Substitutions in an antibody Fv against a Devosia c-type cytochrome

The target is a c-type cytochrome from Devosia sp. SL43: MKAWILAIALLAAITGPAASQDRAGDEIYRDYCSACHAPANVMVNSPKAGVARDWNTRLARGLPALLKSAIEGFEAMPPKGLCEDCSDEELEAAIRFMAGLSD

The starting Fv, numbered sequentially along each chain: VH: QVQLQQSGAEVKKPGESLKISCKGSGYRTRGNFVGWVRQMPGKGLEWMGIILPPPSDTRYSPSFQGQVTISADKSISTAYMQWSSLKASDTAMYYCAREQDGYDYDYDEDDDAEVLIWGQGTMVTVSS VL: DIQMTQSPSTLSASVGDRVTITCRASQSIGPQVAWYQQKPGKAPKLLIYQSDILESGVPSRFSGSESGTEFTLTISSLQPDDFATYYCQQTGSGTSTFGQGTKLEIK

The predicted pose of the binder on its target:
């Protein structure tokens, strides 16, 4: 008799991960953000990583507003800081790193 | 002392075109920013503009927007400034400045190396 | 459209003197001000960025500070090598601008 072999199966497997491979905020900063956001870039108007005075006013708007600006681009900052494969979470981690915020 | 290499002095007439270059050694995977500064004879420094790593984003001082074109060729680590039609008022020394190769981008890291290096300047003289 | 008004235009001082050069921004720009030294016939050299951070290799007698829209470069004990023209540069608002420069002459 035919059985329920179905079992199966299941298996399988699966799974493709999404790309929620979480690159750390300092890694995203180093690879994509630092050309403009390193404190020593004296040629570009941008808030500089680790310089609290650059971030305090911006943080008053809240992290969601900063993340929206990073995703869409803002003034001289290109969308996603040119990180085309960065997730929203990775971009937020980079912003937290540059602004000196804890996880 | 490492310096960027700028192209040689130019003597031109009004209306002629010109392209000057700024070349450094070393490559970064993302490329390097290059800024440009003008200094008219006996005058101070003027920020002209900057080209950022690819996709090449170029920003100009309002005084120079539409007056010059800044560009780069990453494959040979060279940035350019170009005039389509020179004026006598373009007579000046032109400096480029670039981040040092091998500079550490971590904001908390030790900054032993100079972060900004300069070319020797290109003198451009435009006279009839 | 930020102006950086630098003063004095010329400053004469003796070796060992403490000297101060000031730039005033035409509006609030935050801390992104750099200071440069330029000797005759040479490219500018970055001394200080972010108002008070010394570039590598710059002697510790150089320092910078900020109060409101006023930015100050100080040389605590002037040396013969410090004869030069000094410029401030802002990148805190809009595109960058330089001050007009201060020529430091050693008596």
């Amino acid at each position: 008799m035919k059985a329920w072999i179905l079992a199966i199966a299941l298996l399988a497997a699966i799974t493709g991960p999404a790309a929620s491979q979480d690159r750390a905020g300092d890694e995203i900063y180093r690879d994509y953000c630092s050309a403009c956001h390193a404190p020593a870039n004296v040629m570009v108007n941008s808030p500089k990583a680790g310089v609290a005075r650059d971030w305090n006013t911006r943080l008053a708007r809240g992290l969601p507003a900063l993340l929206k600006s990073a995703i869409e681009g803002f003034e001289a900052m290109p969308p996603k800081g040119l990180c085309e494969d960065c997730s929203d979470e990775e971009l937020e981690a980079a912003i937290r790193f540059m602004a000196g915020l804890s996880d | 002392q490492v310096q960027l290499q700028q192209s040689g002095a130019e003597v031109k007439k009004p209306g002629e075109s010109l392209k000057i270059s700024c070349k450094g050694s070393g490559y970064r995977t993302r490329g390097n920013f290059v800024g440009w500064v003008r200094q008219m004879p006996g005058k101070g420094l003027e920020w002209m503009g900057i080209i950022l790593p690819p996709p090449s984003d170029t920003r100009y001082s309002p005084s120079f927007q539409g007056q010059v074109t800044i560009s780069a060729d990453k494959s040979i680590s060279t940035a350019y400034m170009q005039w389509s039609s020179l004026k006598a008022s373009d007579t000046a020394m032109y400096y480029c400045a670039r981040e040092q190769d091998g500079y550490d981008y971590d904001y908390d890291e030790d900054d032993d190396a100079e972060v900004l290096i300069w070319g020797q300047g290109t003198m451009v003289t435009v006279s009839s | 459209d930020i102006q950086m008004t630098q003063s004095p235009s010329t400053l004469s001082a003796s070796v060992g003197d403490r000297v101060t050069i000031t730039c005033r921004a035409s509006q609030s720009i935050g801390p992104q001000v750099a200071w440069y030294q330029q000797k005759p016939g040479k490219a500018p050299k970055l001394l200080i960025y972010q108002s008070d951070i010394l570039e590598s290799g710059v002697p510790s007698r150089f320092s910078g500070s900020e109060s409101g829209t006023e930015f100050t470069l100080t040389i605590s004990s002037l040396q013969p090598d410090d004869f030069a023209t000094y410029y401030c540069q802002q990148t805190g608002s809009g595109t960058s601008t330089f001050g007009q420069g201060t020529k430091l002459e050693i008596k």

Every structure and binding outcome here is a computer prediction, with nothing measured.

1. Problem: Keep or cut heavy Y105→D with light Q32→S? Solution: Cut; predicted binding worsens. Heavy Y105 lies against target S34 and A38, while light Q32 hydrogen-bonds to target D54 and the S46 backbone. Shorter side chains may not reach, but the variant cannot be placed reliably. The start remains the incumbent, the best design so far, on which each variant builds.

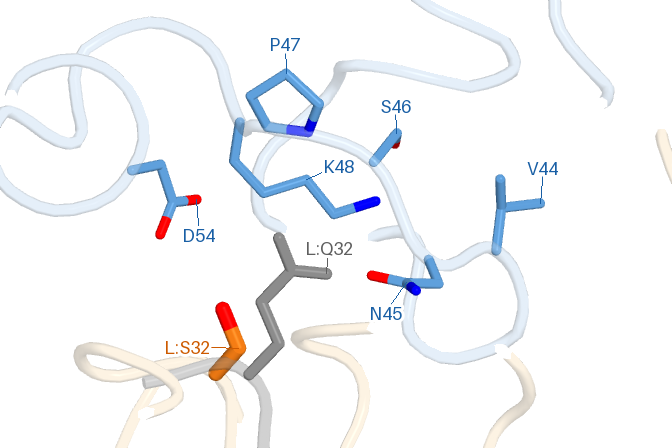
Light Q32→S near target S46, K48 and D54, with the old side chain gray, the new orange and target residues blue. Throughout, dashed lines are the polar contacts of just the one model drawn; the discussion ignores those that don't recur across predictions.

2. Problem: Would heavy Y103→M with light G92→S hurt binding? Solution: Yes, it's predicted to hurt. Neither CDR3 position engages the target firmly, before or after. Elsewhere, heavy Y105 leaves target S34 and light Y49 leaves target V42, so the cost may be indirect.

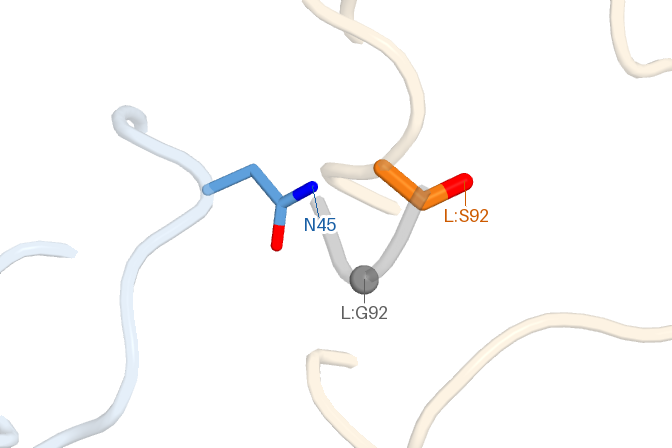
Light G92→S beside target N45.

3. Problem: Is the binder improved by heavy R30→T with light S93→F? Solution: It appears not; modelled binding worsens. The original residues only graze target D31 and N45, respectively, and the variant has no dependable pose, so contacts leave this unexplained.

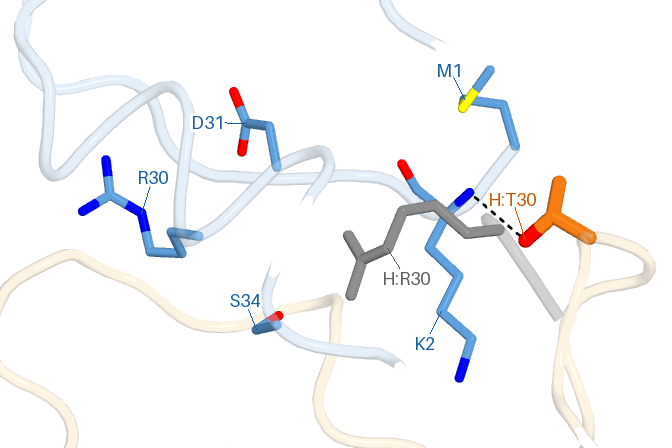
Heavy R30→T with target R30, D31 and S34.

4. Problem: What's the call on heavy P55→V with light P31→S? Solution: Cut; computed binding weakens. Heavy position 55 trades target L82 for P78. The serine gains a hydrogen bond to target R53, but light E66 loses its salt bridge there and light Q50 its bond to target D54, perhaps outweighing the gain.

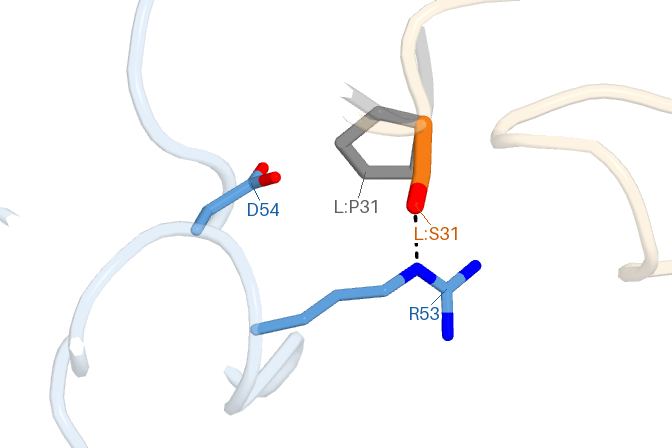
Light P31→S beside target R53 and D54.

5. Problem: Would heavy E99→L with heavy Y103→E hurt? Solution: No, it's predicted to help, and this becomes the incumbent. In CDR-H3, E99 only brushes target A35, whereas leucine rests against target A40; heavy position 103 stays unengaged. Heavy W118 also reaches target M43, though some other packing lapses. A nonpolar side chain plausibly suits these alanines better than a charge, but neither substitution is tested alone.

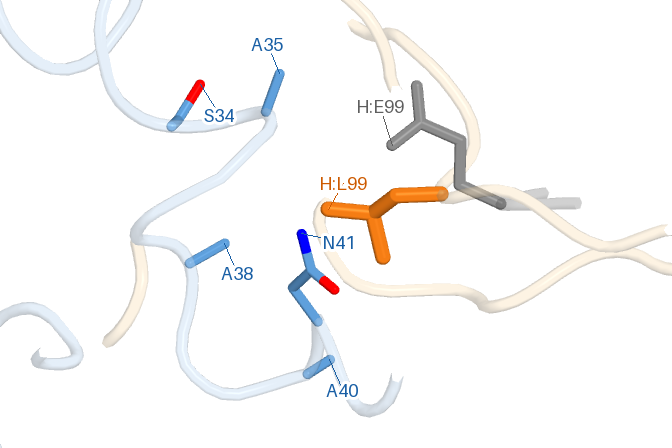
Heavy E99→L among target A35, A38 and A40.

6. Problem: Does heavy P54→F with light Q32→E improve the binder? Solution: Apparently not; predicted binding worsens. Phenylalanine, like proline, only skims target L82. Glutamate keeps the bond to the target S46 backbone but loses glutamine's bonds to target K48 and D54, possibly because the two acids repel.

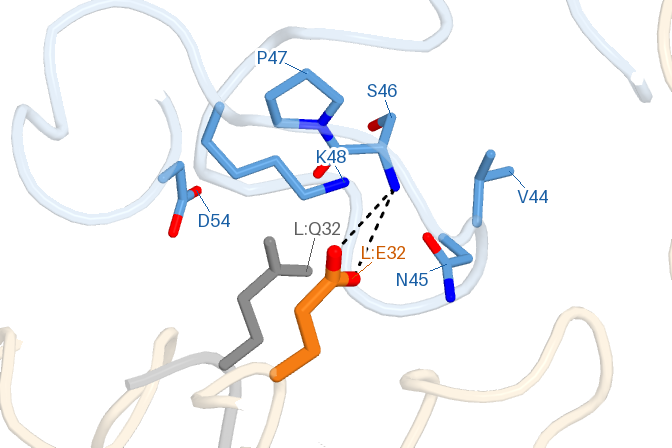
Light Q32→E near target S46, K48 and D54.

7. Problem: Keep or cut heavy P55→V with light G92→H? Solution: Cut; predicted binding falls sharply. Valine gives up proline's contact with target P79. Light H92 gains a backbone hydrogen bond to target N45, but neighboring light T91 loses target M43, suggesting that added bulk unsettles CDR-L3.

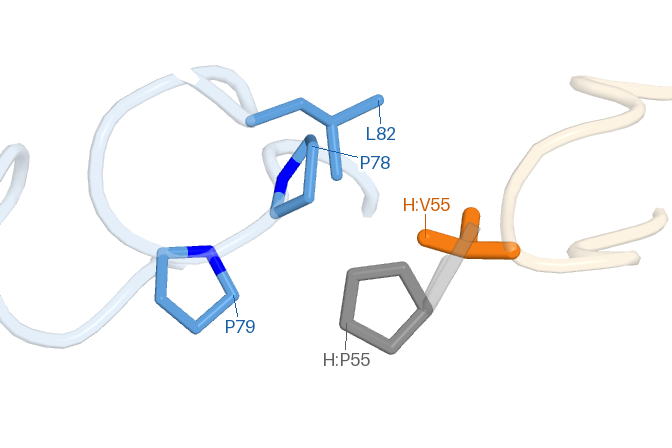
Heavy P55→V near target P78, P79 and L82.

8. Problem: Would heavy N32→S with light Q32→K weaken binding? Solution: Yes, that is the prediction. Heavy position 32 stays marginal beside target A35. Lysine forms a salt bridge with target D54 but drops glutamine's contacts with target K48, and light T91 loses target M43. Pairing charges seemingly cannot cover those losses.

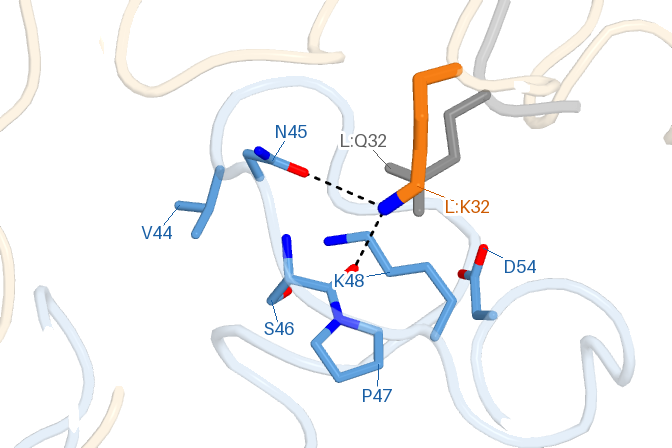
Light Q32→K near target N45, K48 and D54.

9. Problem: Is the binder improved by heavy R59→I, heavy D104→Q and light G30→Y? Solution: It appears not; predicted binding is about level, so the incumbent stays. Tyrosine adds packing against target D54 and R58, isoleucine mostly relinquishes target A76, and heavy position 104 remains unengaged. Gains and losses may cancel.

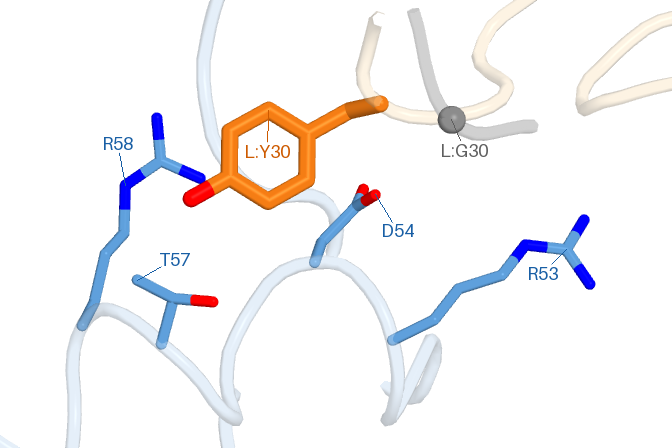
Light G30→Y beside target D54 and R58.

10. Problem: What's the call on heavy R59→I with light Y49→W? Solution: Cut; modelled binding is far worse. Isoleucine again loosens from target A76. In the framework, tryptophan keeps target P39 but exchanges A40 for V51, while light Q32 loses its bond to target D54 and light T91 leaves target V42. Since variant 9 tolerates the isoleucine, the larger ring is the likelier cause.

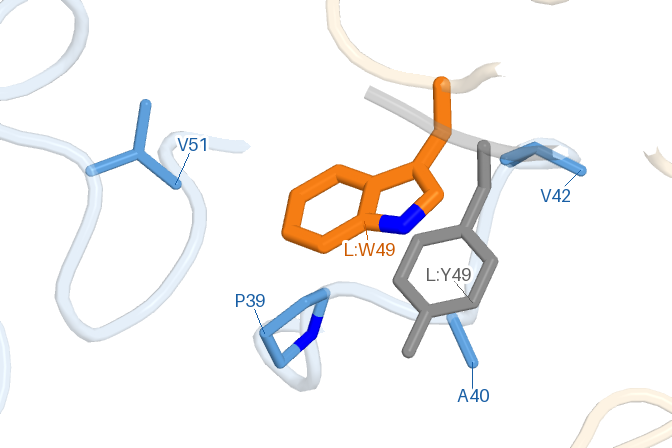
Light Y49→W among target P39, A40, V42 and V51.

11. Problem: Would light P31→G with light S93→G hurt? Solution: No, little effect is predicted, and the incumbent stands. Removing the proline ring loosens packing against target R53, but light Q50 gains hydrogen bonds to that arginine, perhaps compensating. Light position 93 only grazes target N45 either way.

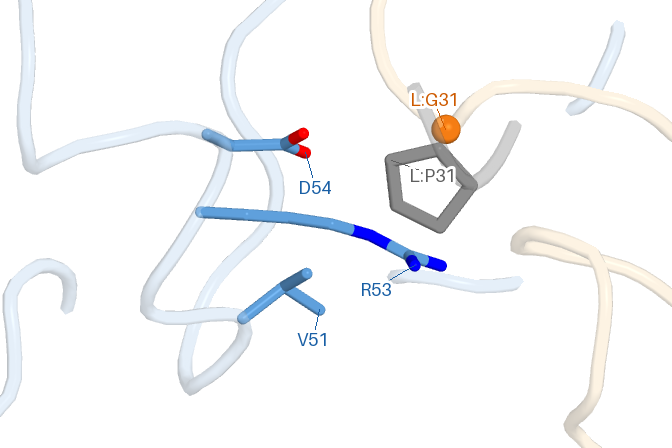
Light P31→G near target V51, R53 and D54.

12. Problem: Does heavy Y105→R with light G92→R improve the binder? Solution: It seems not; computed binding worsens. Heavy position 105 goes from no stable contact to brushing target Y29. Light R92 bonds through its backbone to target N45 while light T91 loses target M43, echoing the histidine of variant 7 and again suggesting crowding.

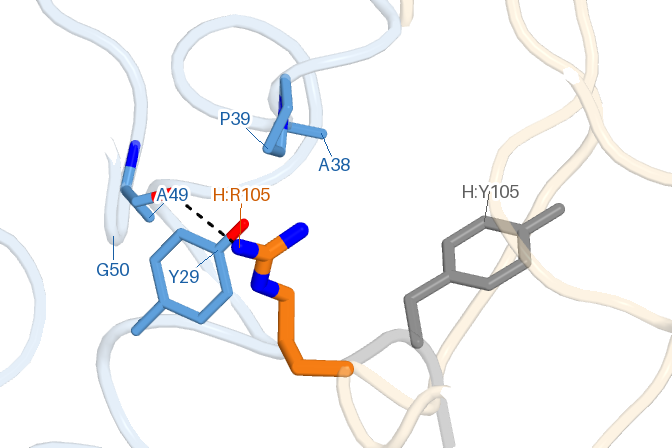
Heavy Y105→R near target Y29, A38 and P39, with the old binder overlaid on the new pose.

13. Problem: Keep or cut heavy E114→L, light Q32→R and light Q89→L? Solution: Cut; predicted binding declines. Heavy position 114 moves from skimming target A38–A40 to resting on S34, and the arginine pairs with target D54. However, leucine's side chain cannot replace light Q89's hydrogen bond to the target V42 backbone, and light L46 also leaves that valine, which may explain the decline.

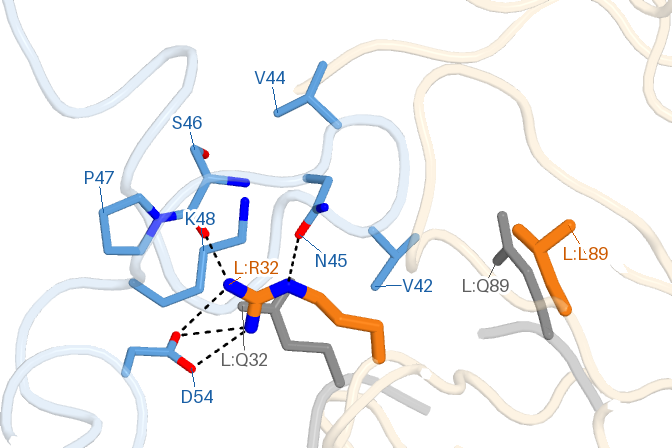
Light Q32→R and Q89→L with target V42, S46, K48 and D54.

14. Problem: Would heavy A97→Y with light Q89→Y hurt? Solution: Yes, it's predicted to hurt badly. Heavy A97 just reaches target M43, and light Q89 bonds to the target V42 backbone. Tyrosines could overfill this space, but without a trustworthy pose that remains a guess.

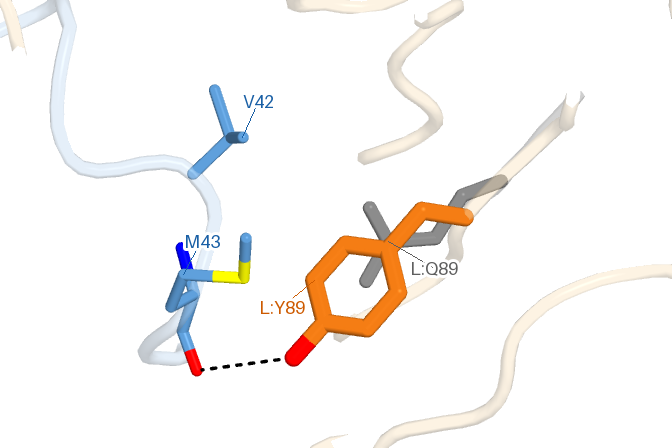
Light Q89→Y beside target V42 and M43.

15. Problem: Is the binder improved by heavy N32→S, heavy E114→L and light Q32→K? Solution: It appears not; modelled binding weakens. This is variant 8 plus a leucine that meets target S34. Serine still only grazes target A35, lysine again bridges to target D54 while abandoning K48, and light T91 again loses target M43. The extra packing seems insufficient.

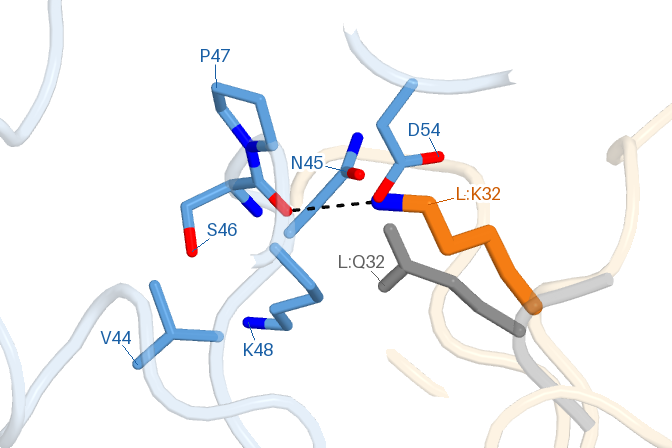
Light Q32→K with target S46, K48 and D54.

16. Problem: What's the call on heavy P55→W, heavy Y105→Q and light T91→S? Solution: Keep; predicted binding improves, giving a new incumbent. Where threonine leans on target V42 and M43, the smaller serine hydrogen-bonds to the V42 backbone and retains M43. Heavy W47 takes over contact with that methionine from heavy F33 and I50. Neither new heavy residue holds a stable contact, and target P79 is released. Serine offers the clearest explanation, though the substitutions are not separated.

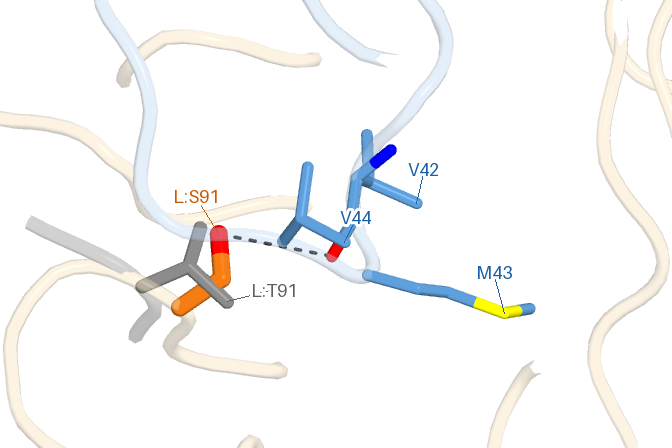
Light T91→S beside target V42, M43 and V44.

17. Problem: Would heavy T29→R with light P31→S hurt? Solution: No, it's expected to help, and both join the incumbent. Heavy position 29 remains unengaged. Serine replaces proline's packing against target R53 with a hydrogen bond, while light E66 loses its salt bridge there and light Q89 its bond to target V42. The same serine accompanies a decline in variant 4, so context or the partner substitution probably matters.

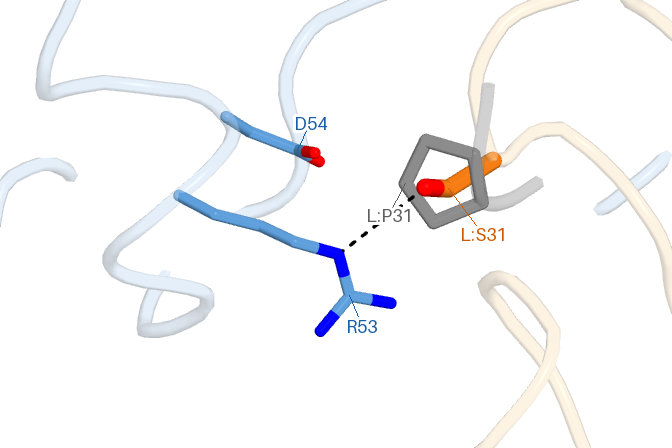
Light P31→S with target R53 and D54.

18. Problem: Does heavy P54→L with heavy E114→M improve the binder? Solution: Apparently not; predicted binding drops steeply. In the incumbent, heavy P54 sits against target L82 and heavy E114 hydrogen-bonds to target Y29. Leucine loosens the former contact, and methionine shifts to target S34 and A38. Heavy G31 also loses its backbone bonds to target D31 and S34, suggesting that new packing poorly replaces these polar anchors.

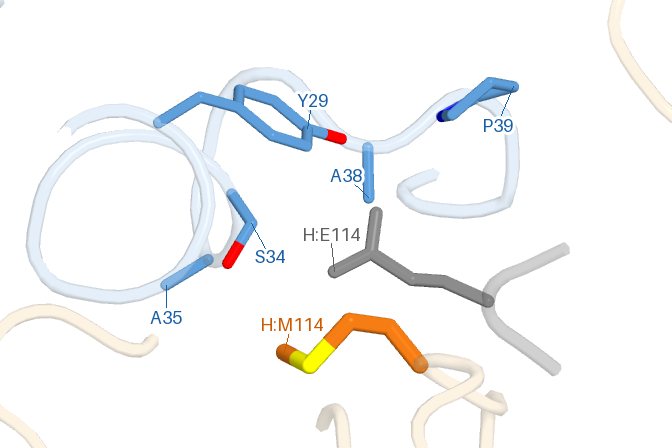
Heavy E114→M near target Y29, S34 and A38.

The overall best is variant 17, predicted to bind far better than the start, with a confidently modelled interface. It carries heavy T29→R, P55→W, E99→L, Y103→E and Y105→Q, plus light P31→S and T91→S.

Its sequence: VH: QVQLQQSGAEVKKPGESLKISCKGSGYRRRGNFVGWVRQMPGKGLEWMGIILPPWSDTRYSPSFQGQVTISADKSISTAYMQWSSLKASDTAMYYCARLQDGEDQDYDEDDDAEVLIWGQGTMVTVSS VL: DIQMTQSPSTLSASVGDRVTITCRASQSIGSQVAWYQQKPGKAPKLLIYQSDILESGVPSRFSGSESGTEFTLTISSLQPDDFATYYCQQSGSGTSTFGQGTKLEIK

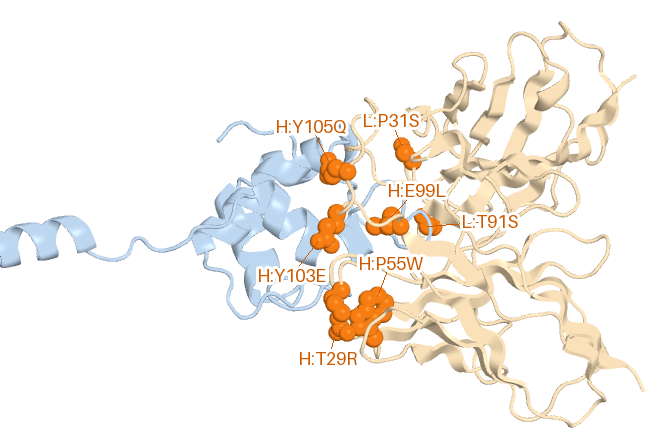
The final complex, with the target pale blue, the binder pale orange and side chains changed from the start as orange spheres.

What does this target want? The predictions favor a nonpolar cradle for its A38–M43 loop: heavy L99 against target A38 and A40, light Y49 against target P39, light A34 and L46 around target V42, and heavy W47 and I50 around target M43. A small hydroxyl side chain at light 91 suits that loop's backbone.

Around this core, they favor polar partners for target R53 and D54 (light S31, Q50 and D52), a hydrogen-bonding glutamate at heavy 114 for target Y29, backbone bonds from heavy G31 to target D31 and S34, and proline at heavy 54 beside target L82.

They disfavor bulky replacements at light 49, 89 and 92, charged ones at light 32, and changes that pull light 91 off target M43. Because every variant combines substitutions, these preferences are inferences about each position.